# Minibinder replacements against a Chloroflexota response regulatory domain-containing protein

Target: MMTKTVQALIIDDDAYNVYVMERFLDKENISYVTIGDTSNLEDELDRCEQIDLVLLDLEMPHKDGYEVIDILKERYGDSVPIVACTVHTAEINRARKIGFSGFIAKPLDMDRFSDQISRILSGEEIWEAR

Starting binder: SEEERRRERDRRNRERAEQFLRDLDEIADRPDLSDEERRRLLRERLREFGEFQHDWRRTGDPDSEEYRLEVAKRGFEYLFDL

Backbone model:
């Protein structure tokens, strides 16, 4: 019934950003699956098993995060929080309007990340441009 | 040429990344800092580098990705391997 380990889906095409996110999730004992190329997004999603949250970058070359959100909402509905993680903090209002469950600014803050993730997993929407 | 300008920008960016790593090394080795102060300075430098590397990625040199990842690994070791 309950999973022993929370699993995040990271969607981000930059190796630097993925490395950093993976290290932050490791500190939280959260496992992850990473999709770095959205060319075959739906096939990659078909291979994912239990996903408890999505951390989605908004700036990607093939499908940007706004194109990806529609695919994710169709697959996961409202049961999985889909959180924008981006350096483009001016996008926070657009992300809210389009239906993201939250927004976390990059670069990630080690002092805040644990609390941010805990709140997201408890069902709270996080909208933090800093 | 465009290619020449791109190569020059990439060279300058690599030089800044190497200076960034030297700055982290200096912060890590300073005997006058408390552990809390050291972590704070390291985090701030890593945050600043995150912003810089984002702009670097936008300049579009695909050969920089592996190097930027190497810098990330070396830089974040000061925070995550403690």
């Amino acid at each position: 019934m309950m999973t022993k380990t929370v699993q995040a889906l990271i969607i981000d095409d930059d190796a630097y950003n993925v490395y950093v996110m993976e290290r932050f999730l490791d500190k939280e004992n959260i496992s992850y699956v990473t999709i770095g190329d959205t060319s075959n997004l739906e096939d990659e999603l078909d291979r994912c098993e239990q996903i408890d949250l999505v951390l989605l970058d908004l700036e990607m070359p093939h499908k940007d995060g706004y194109e990806v959100i529609d695919i994710l909402k169709e697959r996961y509905g409202d049961s999985v929080p889909i959180v924008a993680c981006t350096v483009h903090t001016a996008e926070i209002n657009r992300a809210r309007k389009i239906g993201f469950s939250g927004f976390i600014a990059k670069p990630l803050d080690m002092d805040r990340f644990s609390d941010q993730i805990s709140r997201i997993l408890s069902g709270e929407e996080i909208w933090e441009a800093r | 040429s465009e290619e020449e300008r791109r190569r020059e920008r990439d060279r300058r960016n690599r030089e800044r990344a190497e200076q960034f790593l030297r700055d982290l090394d200096e912060i890590a080795d300073r005997p006058d800092l408390s552990d809390e102060e050291r972590r704070r300075l390291l985090r701030e430098r890593l945050r600043e580098f995150g912003e810089f590397q984002h702009d670097w990625r936008r300049t579009g040199d695909p050969d920089s990705e592996e190097y930027r990842l190497e810098v990330a690994k070396r830089g974040f070791e000061y925070l995550f391997d403690l």

Every structure and change in binding here is computed, not measured.

## Helix 2 and the target's loops

Problem: Binder Leu42 has no steady target contact, and Arg47 rests on target Pro107. Should L42Y and R47I go into the next round?

Solution: Yes; they are predicted to boost binding, and this candidate becomes the running best. Ile47 packs on target Asp109, which also gains a salt bridge from binder Arg43. Tyr42 makes no steady contact, though neither replacement is tested alone.

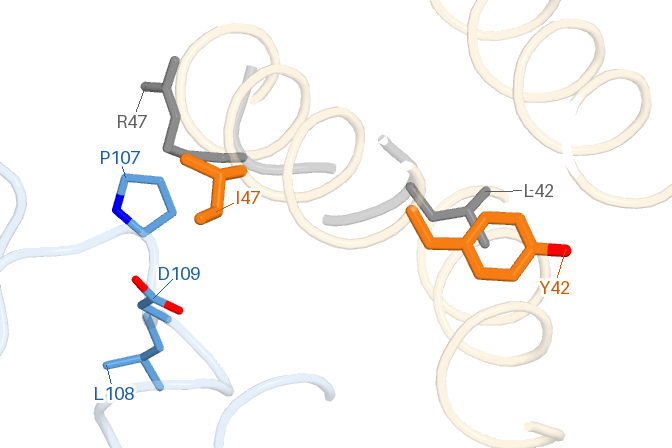
R47I and L42Y with target Pro107 and Asp109, old side chains in gray, new in orange and target residues in blue. Throughout, dashed lines are the polar contacts of just the one model drawn; only those that persist from model to model count as bonds in the text.

Problem: Binder Arg43 pairs with target Asp109 and Asp111, Gly50 grazes Tyr16 and Pro107, and Arg57 pairs with Asp13 and Asp14. Do R43Y, G50P and R57K raise, lower or preserve binding?

Solution: They lower predicted binding sharply, leaving no reliable pose. Proline may disrupt helix 2, and tyrosine gives up a useful charge.

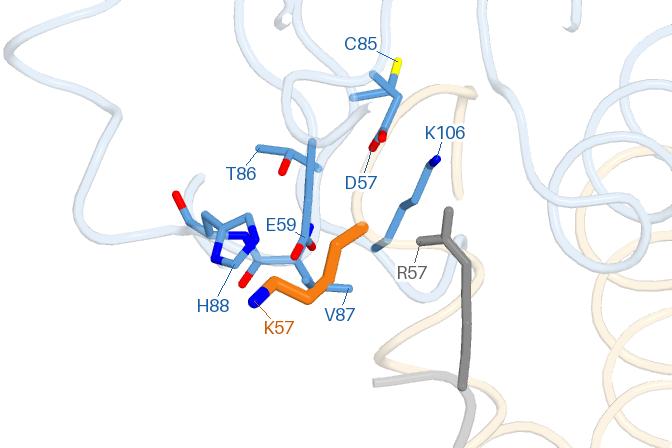
R57K, laid onto the earlier pose, near target Glu59, Val87 and His88.

## Helix 3 and the charged contacts

Problem: Binder Lys73 lies against target Tyr19. Would K73R strengthen the grip?

Solution: No, the modelled grip is far weaker. Arginine still touches Tyr19, while binder Phe80 loses target Phe24. These contacts hardly explain so large a drop.

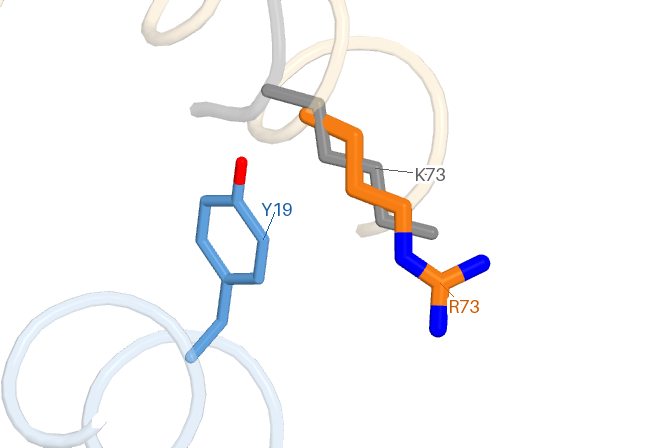
K73R beside target Tyr19.

Problem: Binder Arg39, Arg43 and Arg57 all form salt bridges with target aspartates. Do R39F, R43E and R57Y damage the interface?

Solution: Yes, predicted binding suffers badly, and no pose is trustworthy. Stripping positive charge from both acidic patches probably hurts, and Glu43 may be repelled by target Asp109 and Asp111.

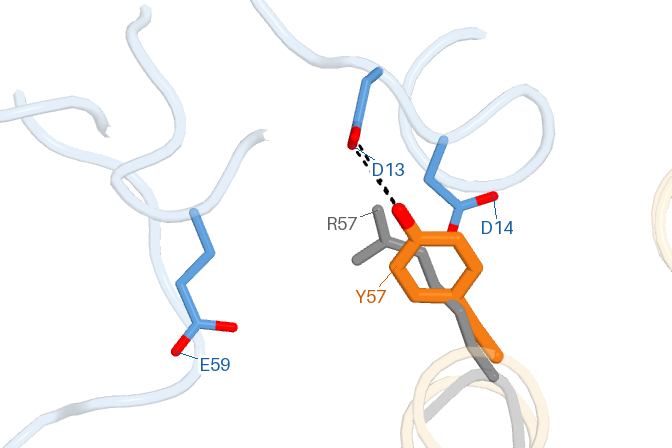
R57Y with target Asp13, Asp14 and Glu59.

Problem: Binder Arg57 pairs with target Asp13 and Asp14, and Lys73 touches Tyr19. What are R57N and K73Y likely to do to binding?

Solution: They likely diminish it greatly. The binder shifts, and neither new residue holds a steady contact. Losing both anchors may let it slide.

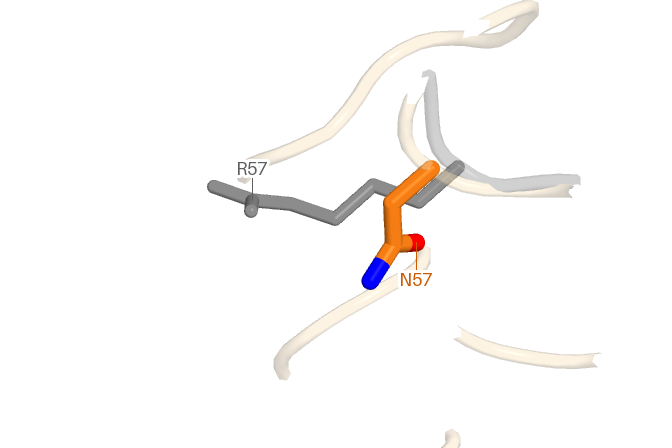
R57N, with the old binder laid onto the new pose and no target residue close enough to draw.

Problem: Binder Phe76 covers target Val20 and Phe24, while Phe80 lies against Arg23, Phe24, Lys27 and Met110. Is binding preserved with F76W and F80I?

Solution: No, it is predicted to fall steeply, with no dependable pose. Tryptophan may crowd this largely hydrophobic patch, or isoleucine may underfill it.

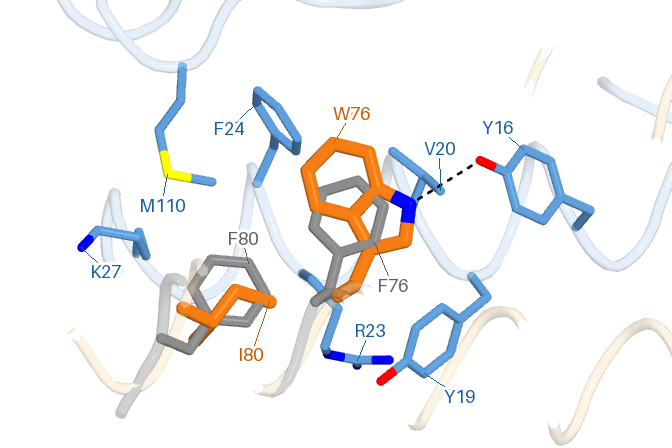
F76W and F80I with target Val20, Arg23, Phe24, Lys27 and Met110.

Problem: Binder Arg43 and Arg57 pair with target aspartates, and Phe76 covers Val20 and Phe24. Should R43K, R57K and F76Y go forward?

Solution: Yes; they are predicted to boost binding, giving a new running best. Lys43 keeps target Asp109 and Asp111 and adds packing on Met110. Lys57 pairs with Asp14, and Tyr76 keeps the ring's contacts. Retaining charge and aromatic shape while adding packing may explain the shared gain. R57K alone is thus unlikely to explain the earlier drop with R43Y and G50P.

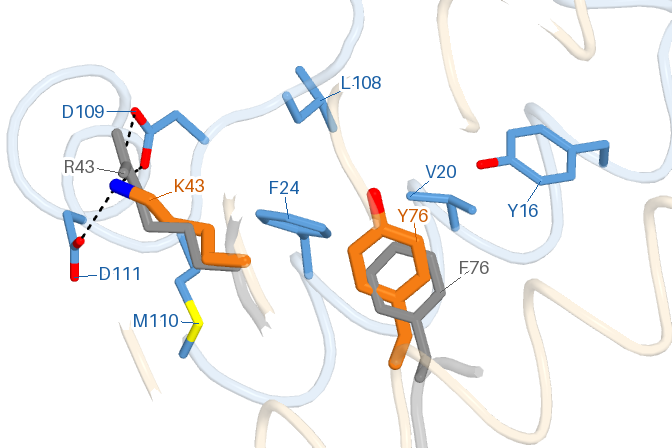
R43K and F76Y with target Val20, Phe24, Asp109, Met110 and Asp111.

## The target's tyrosines and Asp109 loop

Problem: Binder Ala72 sits against target Tyr16 and Tyr19. Does A72Y raise, lower or preserve binding?

Solution: It lowers modelled binding severely. The pose shifts, Tyr72 meets target Asn17, and binder Phe49 leaves Tyr16. There is probably too little room for a ring.

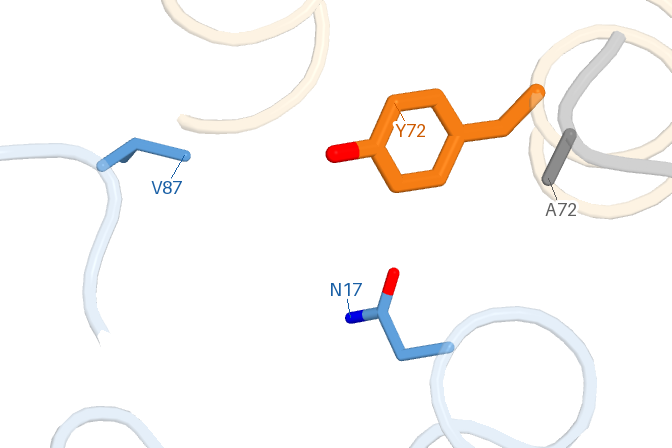
A72Y, with the old binder laid onto the new pose, near target Asn17 and Val87.

Problem: Binder Lys43 spans target Asp109, Met110 and Asp111, and Ala72 touches Tyr16 and Tyr19. Would K43M and A72P strengthen the grip?

Solution: No, the predicted grip is far weaker, and no credible pose emerges. Methionine cannot replace lysine's polar contacts, and proline may distort helix 3.

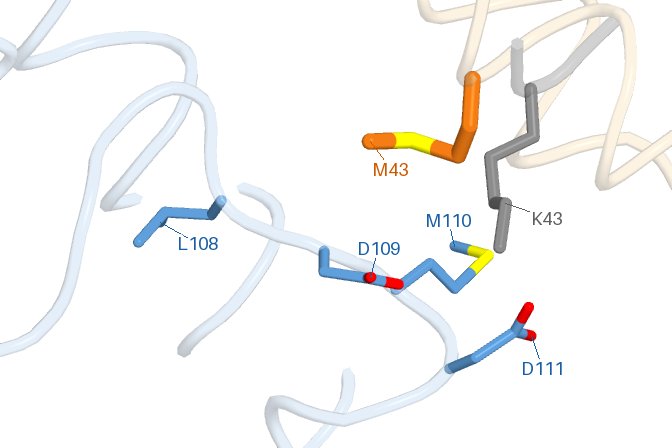
K43M with target Asp109, Met110 and Asp111.

Problem: Binder Lys43 forms salt bridges with target Asp109 and Asp111. Does K43N alone damage the interface?

Solution: No, it likely benefits binding, and this becomes the running best. Asn43 hydrogen-bonds to target Asp109 and the Met110 backbone, and packs on Met110. A short, well-placed amide apparently serves better than a flexible positive charge.

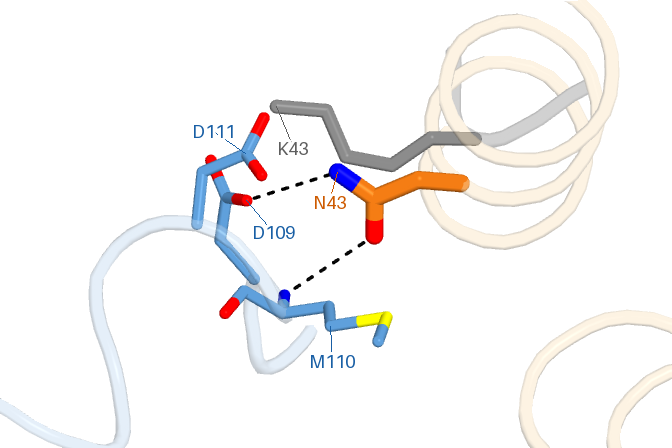
K43N with target Asp109, Met110 and Asp111.

Problem: Binder Lys73 rests on target Tyr19. What is K73F likely to do to binding?

Solution: It likely diminishes it greatly. Phe73 still touches Tyr19, while binder His54 loses its hydrogen bond to target Glu59. Since arginine also fares poorly, lysine's slender shape may matter, but the contacts leave this unsettled.

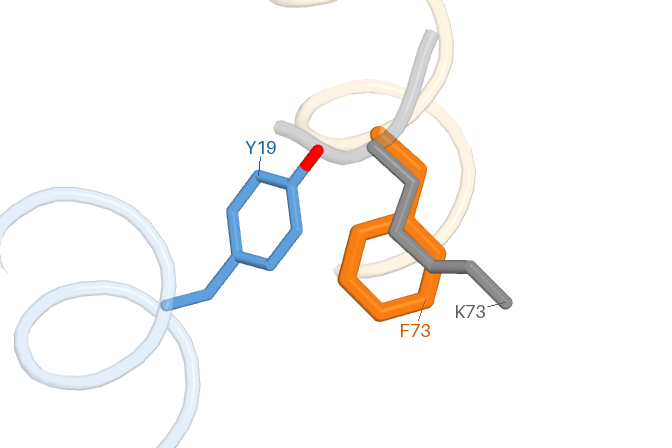
K73F beside target Tyr19.

## Along the target's helix

Problem: Binder Lys57 and Arg68 pair with target Asp14, and Leu69 packs on Ala15 and Tyr19. Is binding preserved with K57D, R68K and L69V?

Solution: No, predicted binding is reduced. Asp57 puts negative charge beside target Asp14, and Lys68 only brushes Tyr16. Val69 keeps leucine's partners, so repulsion and lost salt bridges are the likelier causes.

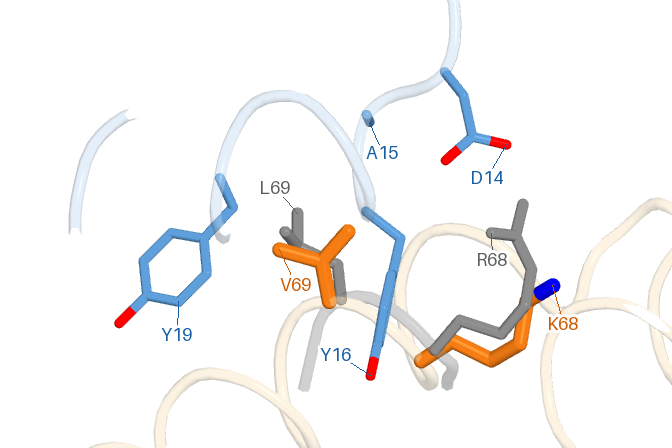
L69V and R68K with target Asp14, Ala15, Tyr16 and Tyr19.

Problem: Binder Leu69 touches target Ala15 and Tyr19, and Leu79 touches Met110. Should L69I and L79M go forward?

Solution: They are optional; predicted binding is about the same, and the running best stays. Ile69 trades target Tyr19 for Tyr16, and Met79 keeps Met110. Similar hydrophobic side chains seem acceptable here.

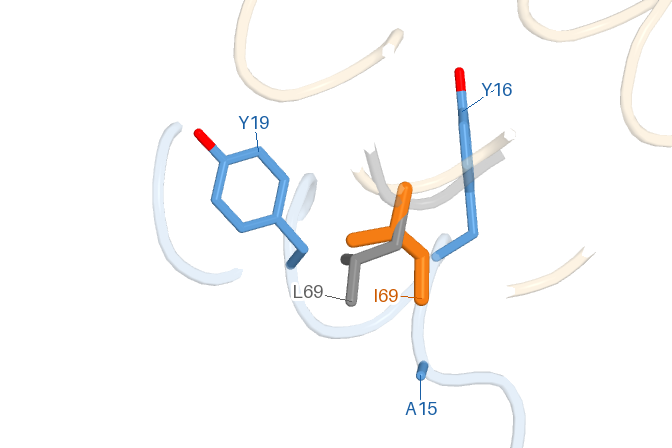
L69I with target Ala15, Tyr16 and Tyr19.

Problem: Binder Arg39 contacts target Met110 and Asp111, Phe49 packs on Tyr16, and Leu69 on Ala15 and Tyr19. Do R39Q, F49K and L69R raise, lower or preserve binding?

Solution: They lower computed binding drastically, and the binder cannot be placed reliably. Charges at hydrophobic contacts probably hurt, as may losing Arg39's salt bridge.

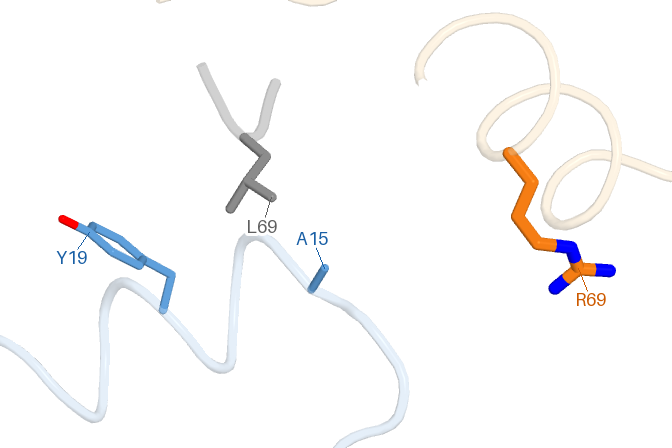
L69R, laid onto the earlier pose, with target Ala15 and Tyr19.

Problem: Binder Phe49 lies on target Tyr16, and Leu79 on Met110. Would F49V and L79F strengthen the grip?

Solution: No, the modelled grip is much weaker. Phe79 adds target Phe24, but Val49 has no steady partner. Valine may be too short to reach Tyr16, though neither replacement is isolated.

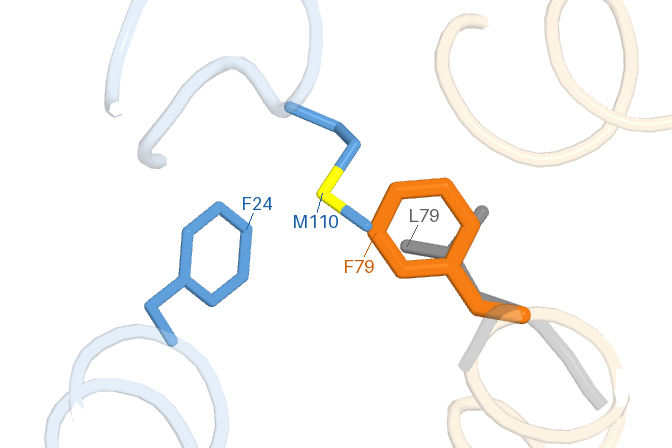
L79F with target Phe24 and Met110.

Problem: Binder Phe80 packs on target Arg23, Phe24, Lys27 and Met110. Does F80E damage the interface?

Solution: Yes, binding likely suffers. Glu80 forms a salt bridge with target Arg23, which apparently cannot make up for the ring's broad packing.

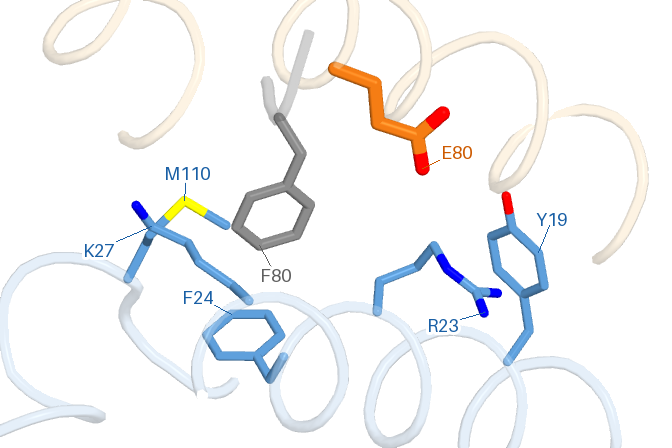
F80E with target Arg23, Phe24, Lys27 and Met110.

## What this target wants

The best design carries L42Y, R43N, R47I, R57K and F76Y, and is predicted to bind far better than the starting binder.

Final binder: SEEERRRERDRRNRERAEQFLRDLDEIADRPDLSDEERRRLYNERLIEFGEFQHDWKRTGDPDSEEYRLEVAKRGYEYLFDL

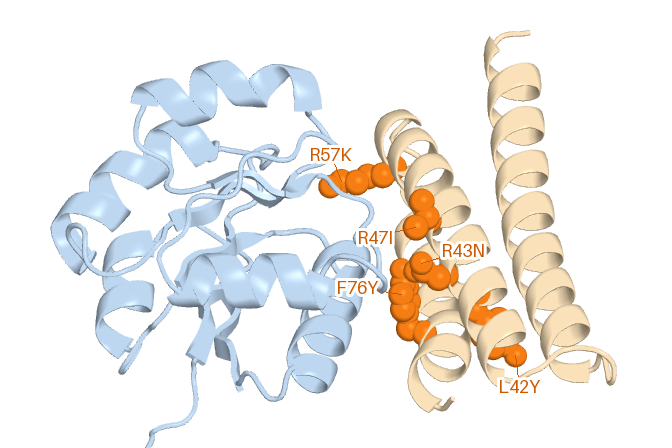
The final complex, with the target pale blue, the binder pale orange and side chains that differ from the start as orange spheres.

Along the target's helix, the predictions favor binder rings at 49, 76 and 80, covering target Tyr16, Val20 and Phe24. They favor small alanine at binder position 72, lysine at 73, and medium hydrophobic side chains at 69 and 79.

At the target's acidic loops, they favor positive binder residues at 57 and 68 facing Asp14, and at 39 facing Asp111. Binder Asn43 is preferred over lysine beside target Asp109 and Met110, with Ile47 packing nearby.

They disfavor prolines within the binder's helices, acids facing the target's aspartates, bulk at 72, and charges in place of hydrophobic contacts. Many of these preferences come from combined replacements, so the evidence is most direct at binder positions 43, 72, 73 and 80.